Mutating a nanobody against a Mesorhizobium ephedrae toxin-antitoxin protein

The target is the cytotoxic translational repressor of a toxin-antitoxin stability system from Mesorhizobium ephedrae.

Target sequence: MKEIAYSKAALKALMRMPANTAALIRSKIEQYAREPETLANNVKTLAGMDGVLRLRVGDWRVVFTETGDVVAIIRVAPRGGAYE

Starting nanobody, numbered sequentially along the chain: QVQLVESGGGLVQAGGSLRLSCAASGSISSILFMGWYRQAPGKERELVAAITGGGNTNYADSVKGRFTISRDNAKNTVYLQMNSLKPEDTAVYYCNFFILTPRGGFFRARNYWGKGTPVTVSS

Computed backbone of the complex, before any changes:
Amino acid sequence: MKEIAYSKAALKALMRMPANTAALIRSKIEQYAREPETLANNVKTLAGMDGVLRLRVGDWRVVFTETGDVVAIIRVAPRGGAYE
Amino acid sequence: QVQLVESGGGLVQAGGSLRLSCAASGSISSILFMGWYRQAPGKERELVAAITGGGNTNYADSVKGRFTISRDNAKNTVYLQMNSLKPEDTAVYYCNFFILTPRGGFFRARNYWGKGTPVTVSS
């Protein structure tokens, strides 16, 4: 399982949302770090941003990068944010 | 290293109450999330109640109005007050802490889980 790291911005977003939504998003990030193939249909590369991926969780998007053994969570934003 | 110890489970009649406690010890930095999950035999583990470091709470629909989550930051302890218990509440209850450690411009985050405390509600 890859290590998971969170930016300050991602943590702020998780703190602001309802706790059950934050728990779901956390569980999906952990599932990706453990078994990325199980979420393949929910992951895309962001256009024009090499090495930057987004994971779809319901109405939320998790923007992240993957380098070595680390999944780095950059942003968590609602559908229709700057990232798509 | 962080260790979680649950207490307060047991056997209770329907309509009764229990108070669960979960104390965290060890090297505790920042706690983003504290929660209670439960797992009944043959079922998946489900979130029951959660409280964030900022104090926001959420509950599963099945327990709203009957259960109350609270915390004591000085003791790194989370509580679950369970009132008006029903046989359907019978499960093993697990506490969960989501704890952060600064790492450069990022935070490493780890989930810690208790071993579980059984709750049985008899009719």

Every structure and binding effect described here is a computer prediction, not a measurement.

1. What does tyrosine in place of Phe98, in the nanobody's CDR3, do? It is predicted to improve binding over the starting design, which has no reliable pose. Tyr98 hydrogen-bonds to the target's Tyr6, on a strand, and packs against both that residue and Arg26, on a helix. The added hydroxyl probably helps fix the ring between them. This variant becomes the reference.

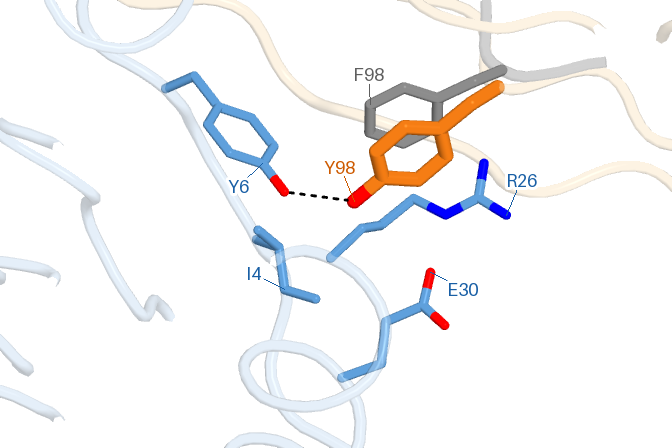
Tyrosine in place of Phe98 near target Ile4, Tyr6, Arg26 and Glu30, with the old side chain gray, the new one orange and target residues blue. The close-ups each come from a single predicted structure, whose polar contacts are dashed; the text counts only contacts that most of the models share.

2. How does isoleucine in place of Leu100, also in CDR3, compare? It scores level with the reference. Both side chains rest on the target's Leu11, which seems to accept either hydrophobic shape. Elsewhere the nanobody gains a salt bridge from Arg108 to target Glu3, and Asn111 replaces Tyr37 as a hydrogen-bond partner of target Arg26. Leu100 stays.

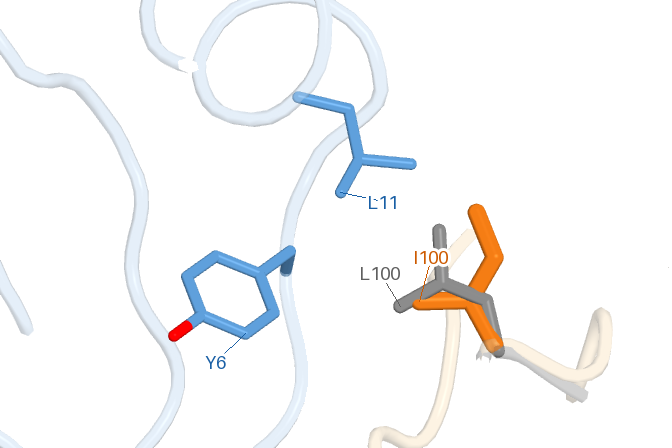
Isoleucine in place of Leu100, with target Tyr6 and Leu11.

3. What happens with tyrosine in place of Ala109 in CDR3? The variant is predicted to bind far more weakly and is dropped. Ala109 makes a backbone-to-backbone hydrogen bond with the target's Ile4 and touches its Tyr6, whereas the variant has no dependable pose. A large ring probably cannot fit where the two backbones run so close.

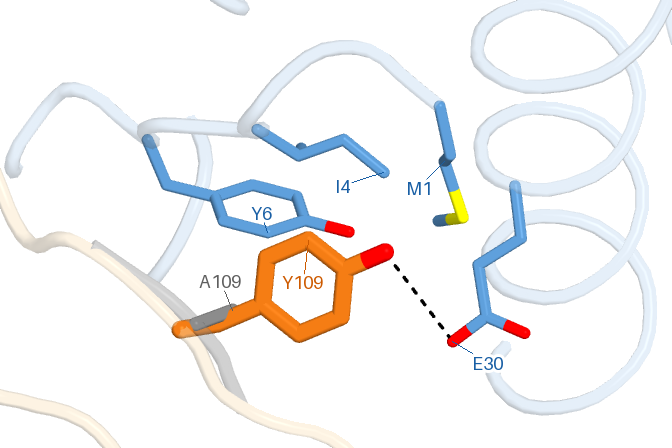
Tyrosine in place of Ala109, with target Met1, Ile4, Tyr6 and Glu30.

4. How does the design fare with leucine in place of Phe33, in CDR1, and phenylalanine in place of Tyr98? The pair underperforms in silico and is not kept. In the reference, Phe33 lies against the target's Ala23 and Arg26, and Tyr98 hydrogen-bonds to its Tyr6. The variant cannot be placed with confidence. Losing the hydroxyl is a plausible cause, since the starting design also lacks it, but this variant cannot separate the two mutations.

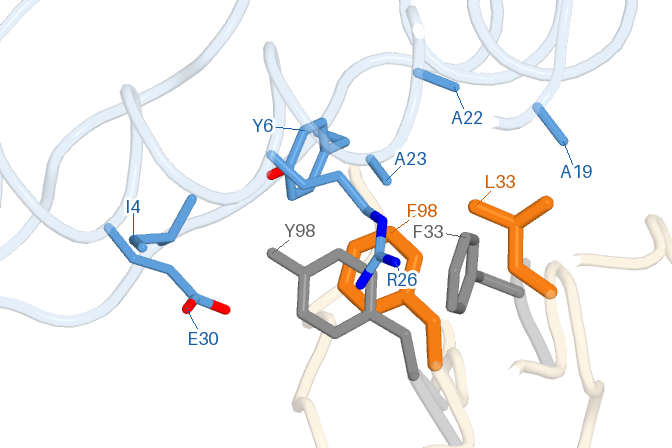
Leucine in place of Phe33 and phenylalanine in place of Tyr98, with target residues including Tyr6, Ala23 and Arg26.

5. What comes of tryptophan in place of Phe106 together with glycine in place of Ala109, both in CDR3? This variant scores far above the reference and replaces it. Trp106 covers the same target residues as phenylalanine (Ala5, Tyr6, Ser7, Ala72 and Ile74) and adds Ile73. Gly109 keeps the backbone bond to target Ile4 but no longer presses on Tyr6. Broader packing or a less crowded backbone could explain the gain, which comes even though the nanobody's Tyr37 and Asn96 lose their hydrogen bonds to target Arg26.

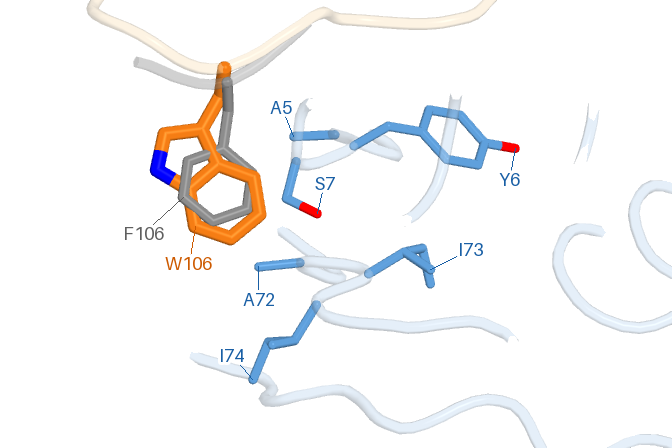
Tryptophan in place of Phe106, with target Ala5, Tyr6, Ser7, Ala72, Ile73 and Ile74.

6. What about phenylalanine in place of Trp106, combined with tyrosine in place of its neighbor Phe107? Predicted binding is about the same, so the reference stands. Phe106 gives up target Ile73. Tyr107 keeps the backbone bond to target Tyr6 and the packing on Leu11 but loses Lys8, while the nanobody's Leu32 also reaches Leu11. Either tryptophan adds little or the two mutations offset each other.

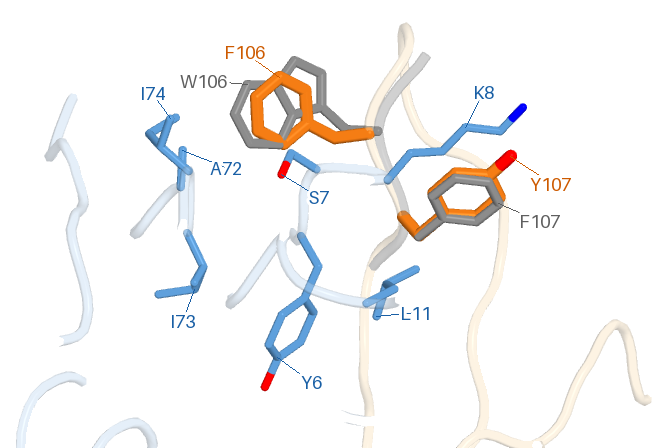
Phenylalanine in place of Trp106 and tyrosine in place of Phe107, with target residues including Tyr6, Lys8, Leu11 and Ile73.

7. What does tyrosine in place of Phe107 do alone? It ties with the reference in silico and is not adopted. Either ring packs on the target's Lys8 and Leu11, and the backbone bond to its Tyr6 persists. With this mutation neutral, variant 6 suggests that phenylalanine serves about as well as tryptophan at 106, which points to Gly109 as the likelier source of the gain in variant 5.

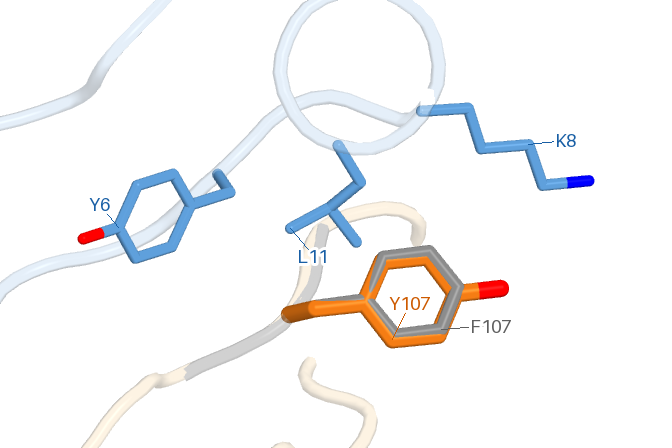
Tyrosine in place of Phe107, with target Tyr6, Lys8 and Leu11.

8. How does serine in place of Asn111, in CDR3, affect the design? The variant is predicted to bind more tightly and is the new reference. Asn111 hydrogen-bonds only to the target's Glu30, while Ser111 bonds to both Glu30 and Arg26. The nanobody's Tyr37 and Asn96 also regain their bonds to Arg26. A small hydroxyl that can both donate and accept a hydrogen bond appears well suited to this oppositely charged pair.

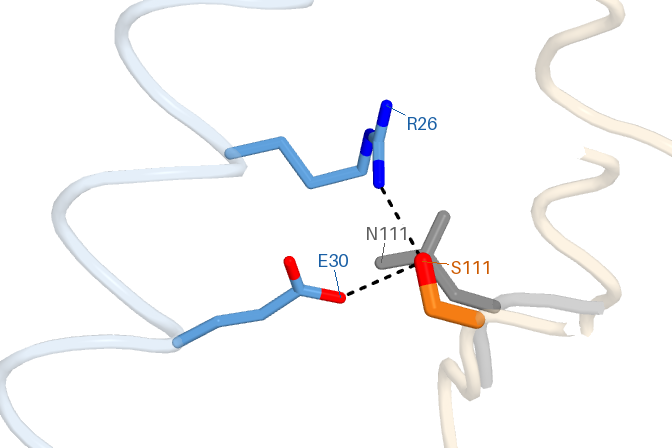
Serine in place of Asn111, with target Arg26 and Glu30.

9. What is the effect of arginine in place of Tyr98? It is predicted to impair binding severely, and Tyr98 remains. The tyrosine hydrogen-bonds to target Tyr6 and packs on Tyr6 and Arg26, but with arginine no credible pose emerges. The mutation removes the ring and would put a positive charge beside the target's Arg26, and either could be responsible.

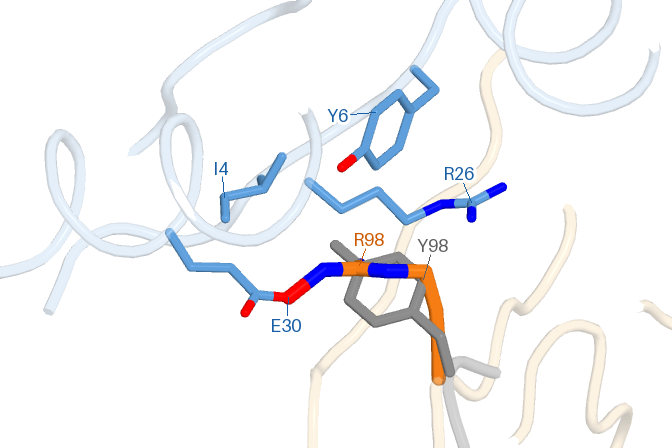
Arginine in place of Tyr98, with target Ile4, Tyr6, Arg26 and Glu30.

10. Where does serine in place of Gly109 leave the design? It scores far below the reference and is discarded. The backbone bond to target Ile4 survives, but the new side chain touches target Tyr6, as alanine did, and the nanobody's Ser111 loses its bond to target Arg26. Together with the alanine and tyrosine results, this suggests that even a small side chain crowds the spot.

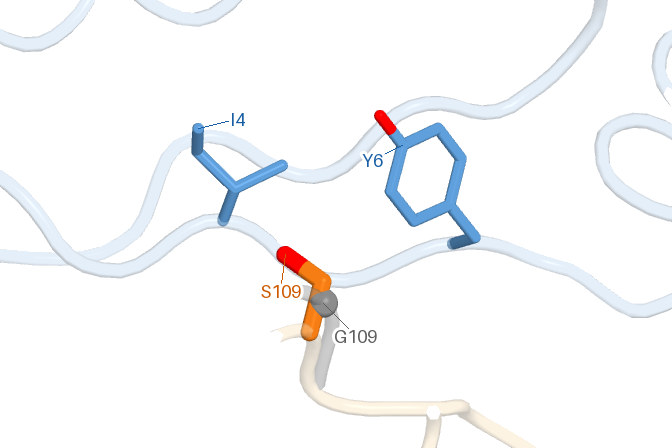
Serine in place of Gly109, with target Ile4 and Tyr6.

11. How does leucine in place of Phe33 fare by itself? It outperforms the reference in silico and is carried forward. Leu33 keeps the contacts with the target's Ala23 and Arg26 and adds Ala22. The nanobody's Leu32 now packs on target Leu11 and Leu14, and its Ala50 on target Ala19, although Arg108 loses its salt bridge to target Glu3. The smaller side chain may let the nanobody settle closer to this alanine-rich helix. The result also makes Phe98 the likelier cause of the loss in variant 4, though the background differs.

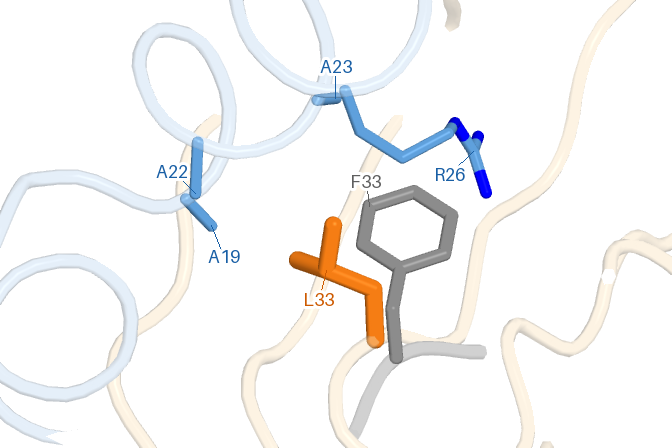
Leucine in place of Phe33, with target Ala19, Ala22, Ala23 and Arg26.

12. What changes with asparagine in place of Gly54, in CDR2? Predicted binding hardly moves, and Gly54 is retained. Glycine only grazes the target's Met15, while asparagine packs against it. However, the nanobody's Asn56 loses its hydrogen bond to the backbone of target Met17, so the two changes may cancel.

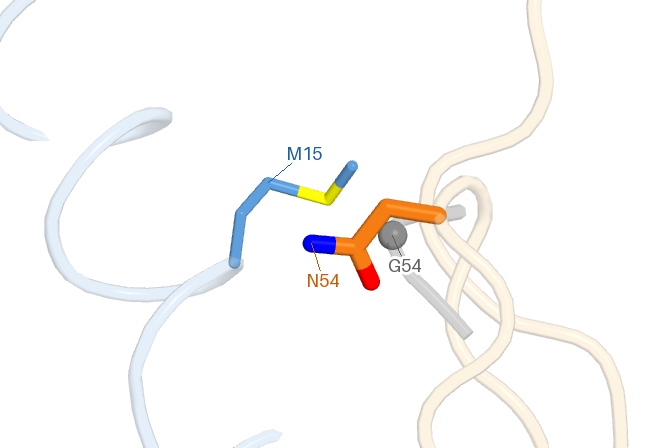
Asparagine in place of Gly54, with target Met15.

13. What follows from aspartate in place of Ser111? The variant underperforms by a wide margin in silico and is set aside. Serine bonds to both Arg26 and Glu30 on the target. Aspartate forms a salt bridge with Arg26 but brings its negative charge close to Glu30, and that repulsion probably outweighs the attraction. The nanobody's Leu33 and Tyr37 also lose hold of Arg26, and its Leu47 of target Asn20, while new packing appears on target Met15, Met17 and Ala19.

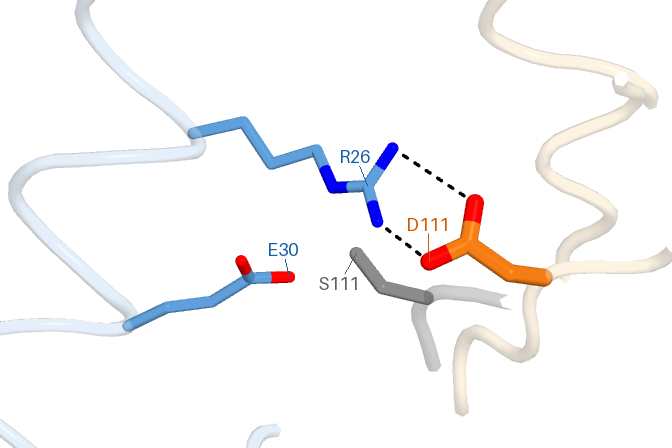
Aspartate in place of Ser111, with target Arg26 and Glu30.

14. How does tyrosine in place of Leu33 compare? It is predicted to bind much more weakly, so Leu33 stays. Like phenylalanine, tyrosine touches the target's Ala23 and Arg26 but misses Ala22. Other nanobody contacts go too: Leu32 with target Leu11, Asn56 with the backbone of target Met15, and Ser111 with target Arg26. Both aromatic residues trail leucine here, which suggests that a ring is too bulky against this helix.

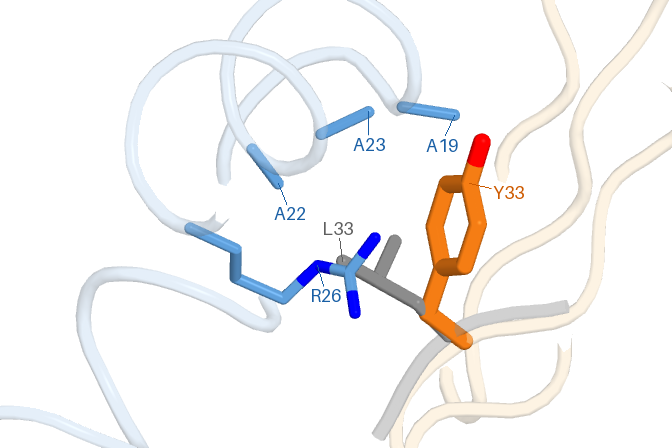
Tyrosine in place of Leu33, with target Ala19, Ala22, Ala23 and Arg26.

15. What happens with glycine in place of both Arg103 and Trp106 in CDR3? The pair is predicted to impair binding greatly, and neither mutation is kept. Arg103 only brushes the target's Glu3, and Gly103 makes no lasting contact. Trp106 covers target Ala5, Tyr6, Ser7, Ala72 and Ile73, whereas Gly106 scarcely reaches Tyr6. The nanobody's Arg108 shifts to form a salt bridge with Glu3 and pack on Ala5. Losing the ring seems the likelier cause, but the mutations are not tested apart, and two glycines may also loosen the loop.

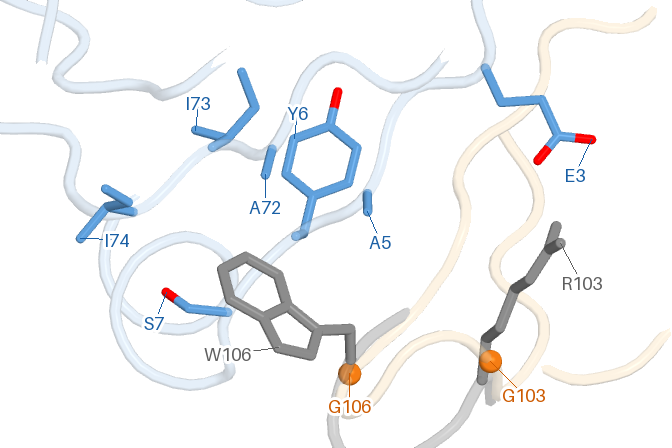
Glycine in place of Arg103 and Trp106, with target residues including Glu3, Ala5, Tyr6, Ala72 and Ile73.

16. What does glutamate in place of Leu100 do? The variant scores well below the reference, a large drop, and is not adopted. Leu100 packs on the target's Leu11, while the glutamate variant has no trustworthy pose. Since isoleucine is tolerated, the likely problem is a charged group set against a hydrophobic surface.

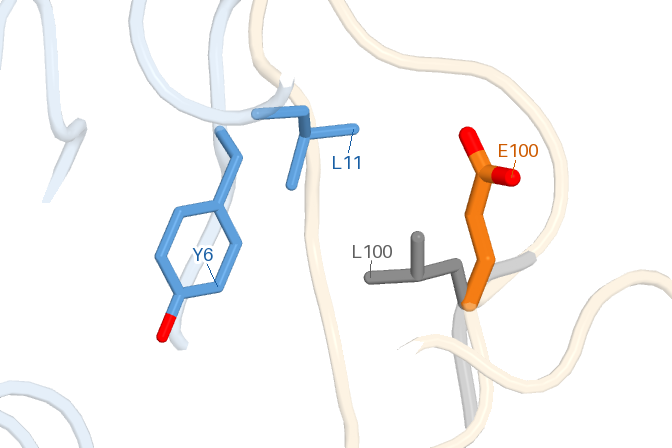
Glutamate in place of Leu100, with the variant laid onto the reference's pose near target Tyr6 and Leu11.

17. And lysine in place of Phe107? It performs on a par with the reference in silico, so Phe107 remains. Lysine preserves the backbone bond to target Tyr6 and still packs on target Leu11, presumably through its hydrocarbon stem. The nanobody's Tyr98 gains contact with target Glu30, and its Arg108 forms a salt bridge with target Glu3. With three different side chains doing equally well, the backbone seems to matter most here.

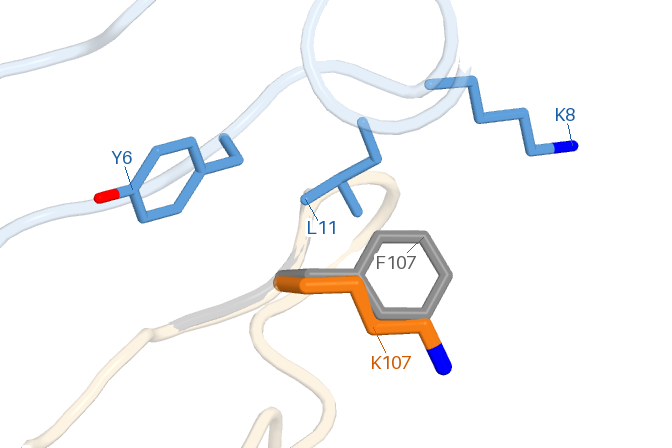
Lysine in place of Phe107, with target Tyr6, Lys8 and Leu11.

18. How does histidine in place of Tyr98 fare? It scores about even with the reference, which is unchanged. His98 reproduces the hydrogen bond to target Tyr6 and the packing on Tyr6 and Arg26, and adds a bond to target Glu30. The nanobody's Leu100 also touches Tyr6. These extra contacts bring no clear gain, but the result fits the idea that this position needs a ring able to hydrogen-bond.

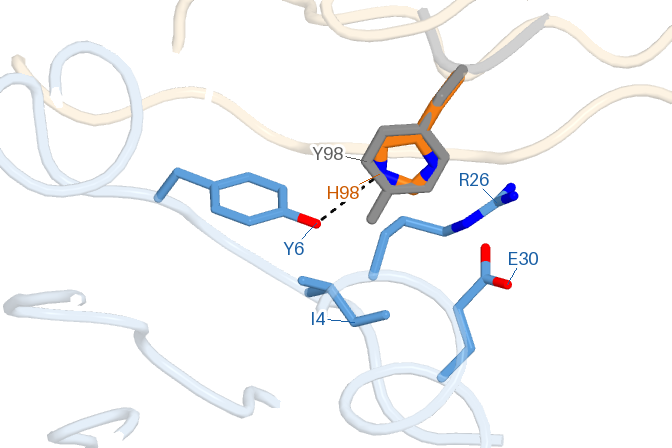
Histidine in place of Tyr98, with target Ile4, Tyr6, Arg26 and Glu30.

The best design overall is variant 11, which carries Leu33, Tyr98, Trp106, Gly109 and Ser111. It scores far above the starting nanobody and has a confidently predicted interface.

Final sequence: QVQLVESGGGLVQAGGSLRLSCAASGSISSILLMGWYRQAPGKERELVAAITGGGNTNYADSVKGRFTISRDNAKNTVYLQMNSLKPEDTAVYYCNFYILTPRGGWFRGRSYWGKGTPVTVSS

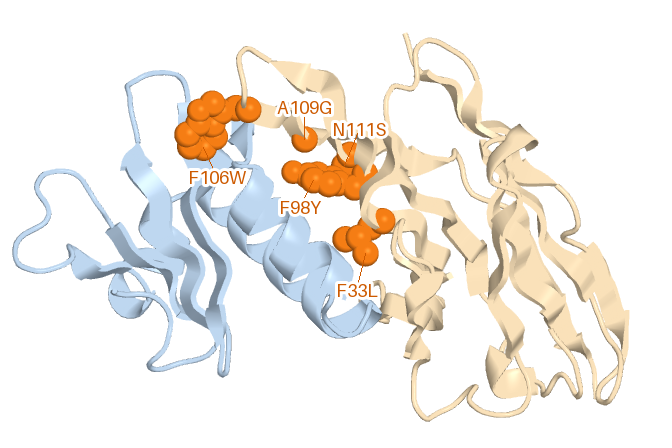
The whole final complex, with the target pale blue, the nanobody pale orange and side chains that differ from the start as orange spheres.

What, then, does this target want from a binder? The predictions favor a CDR3 that lies along the target's first strand, with backbone bonds from position 107 to Tyr6 and from 109 to Ile4. They favor glycine at 109 and, less directly, a large aromatic residue at 106 to cover the patch around target Ala5 and Ala72. Position 107 accepts phenylalanine, tyrosine or lysine.

Around the target's Arg26 and Glu30, the models prefer a hydrogen-bonding ring at 98, either tyrosine or histidine, and a small neutral serine at 111, with the nanobody's Tyr37 and Asn96 also bonding to Arg26. Aliphatic side chains suit the neighboring helical surfaces: leucine at 33 against target Ala22 and Ala23, and leucine or isoleucine at 100 against target Leu11. The nanobody's Leu32, Leu47, Ala50, Thr52, Asn56 and Asn58, none of them varied, complete the modelled interface from target Leu11 to Asn20.

The predictions argue against side chains at 109, aromatic rings at 33, phenylalanine or arginine at 98, negative charges at 100 or 111, and stripping 103 and 106 to glycine together.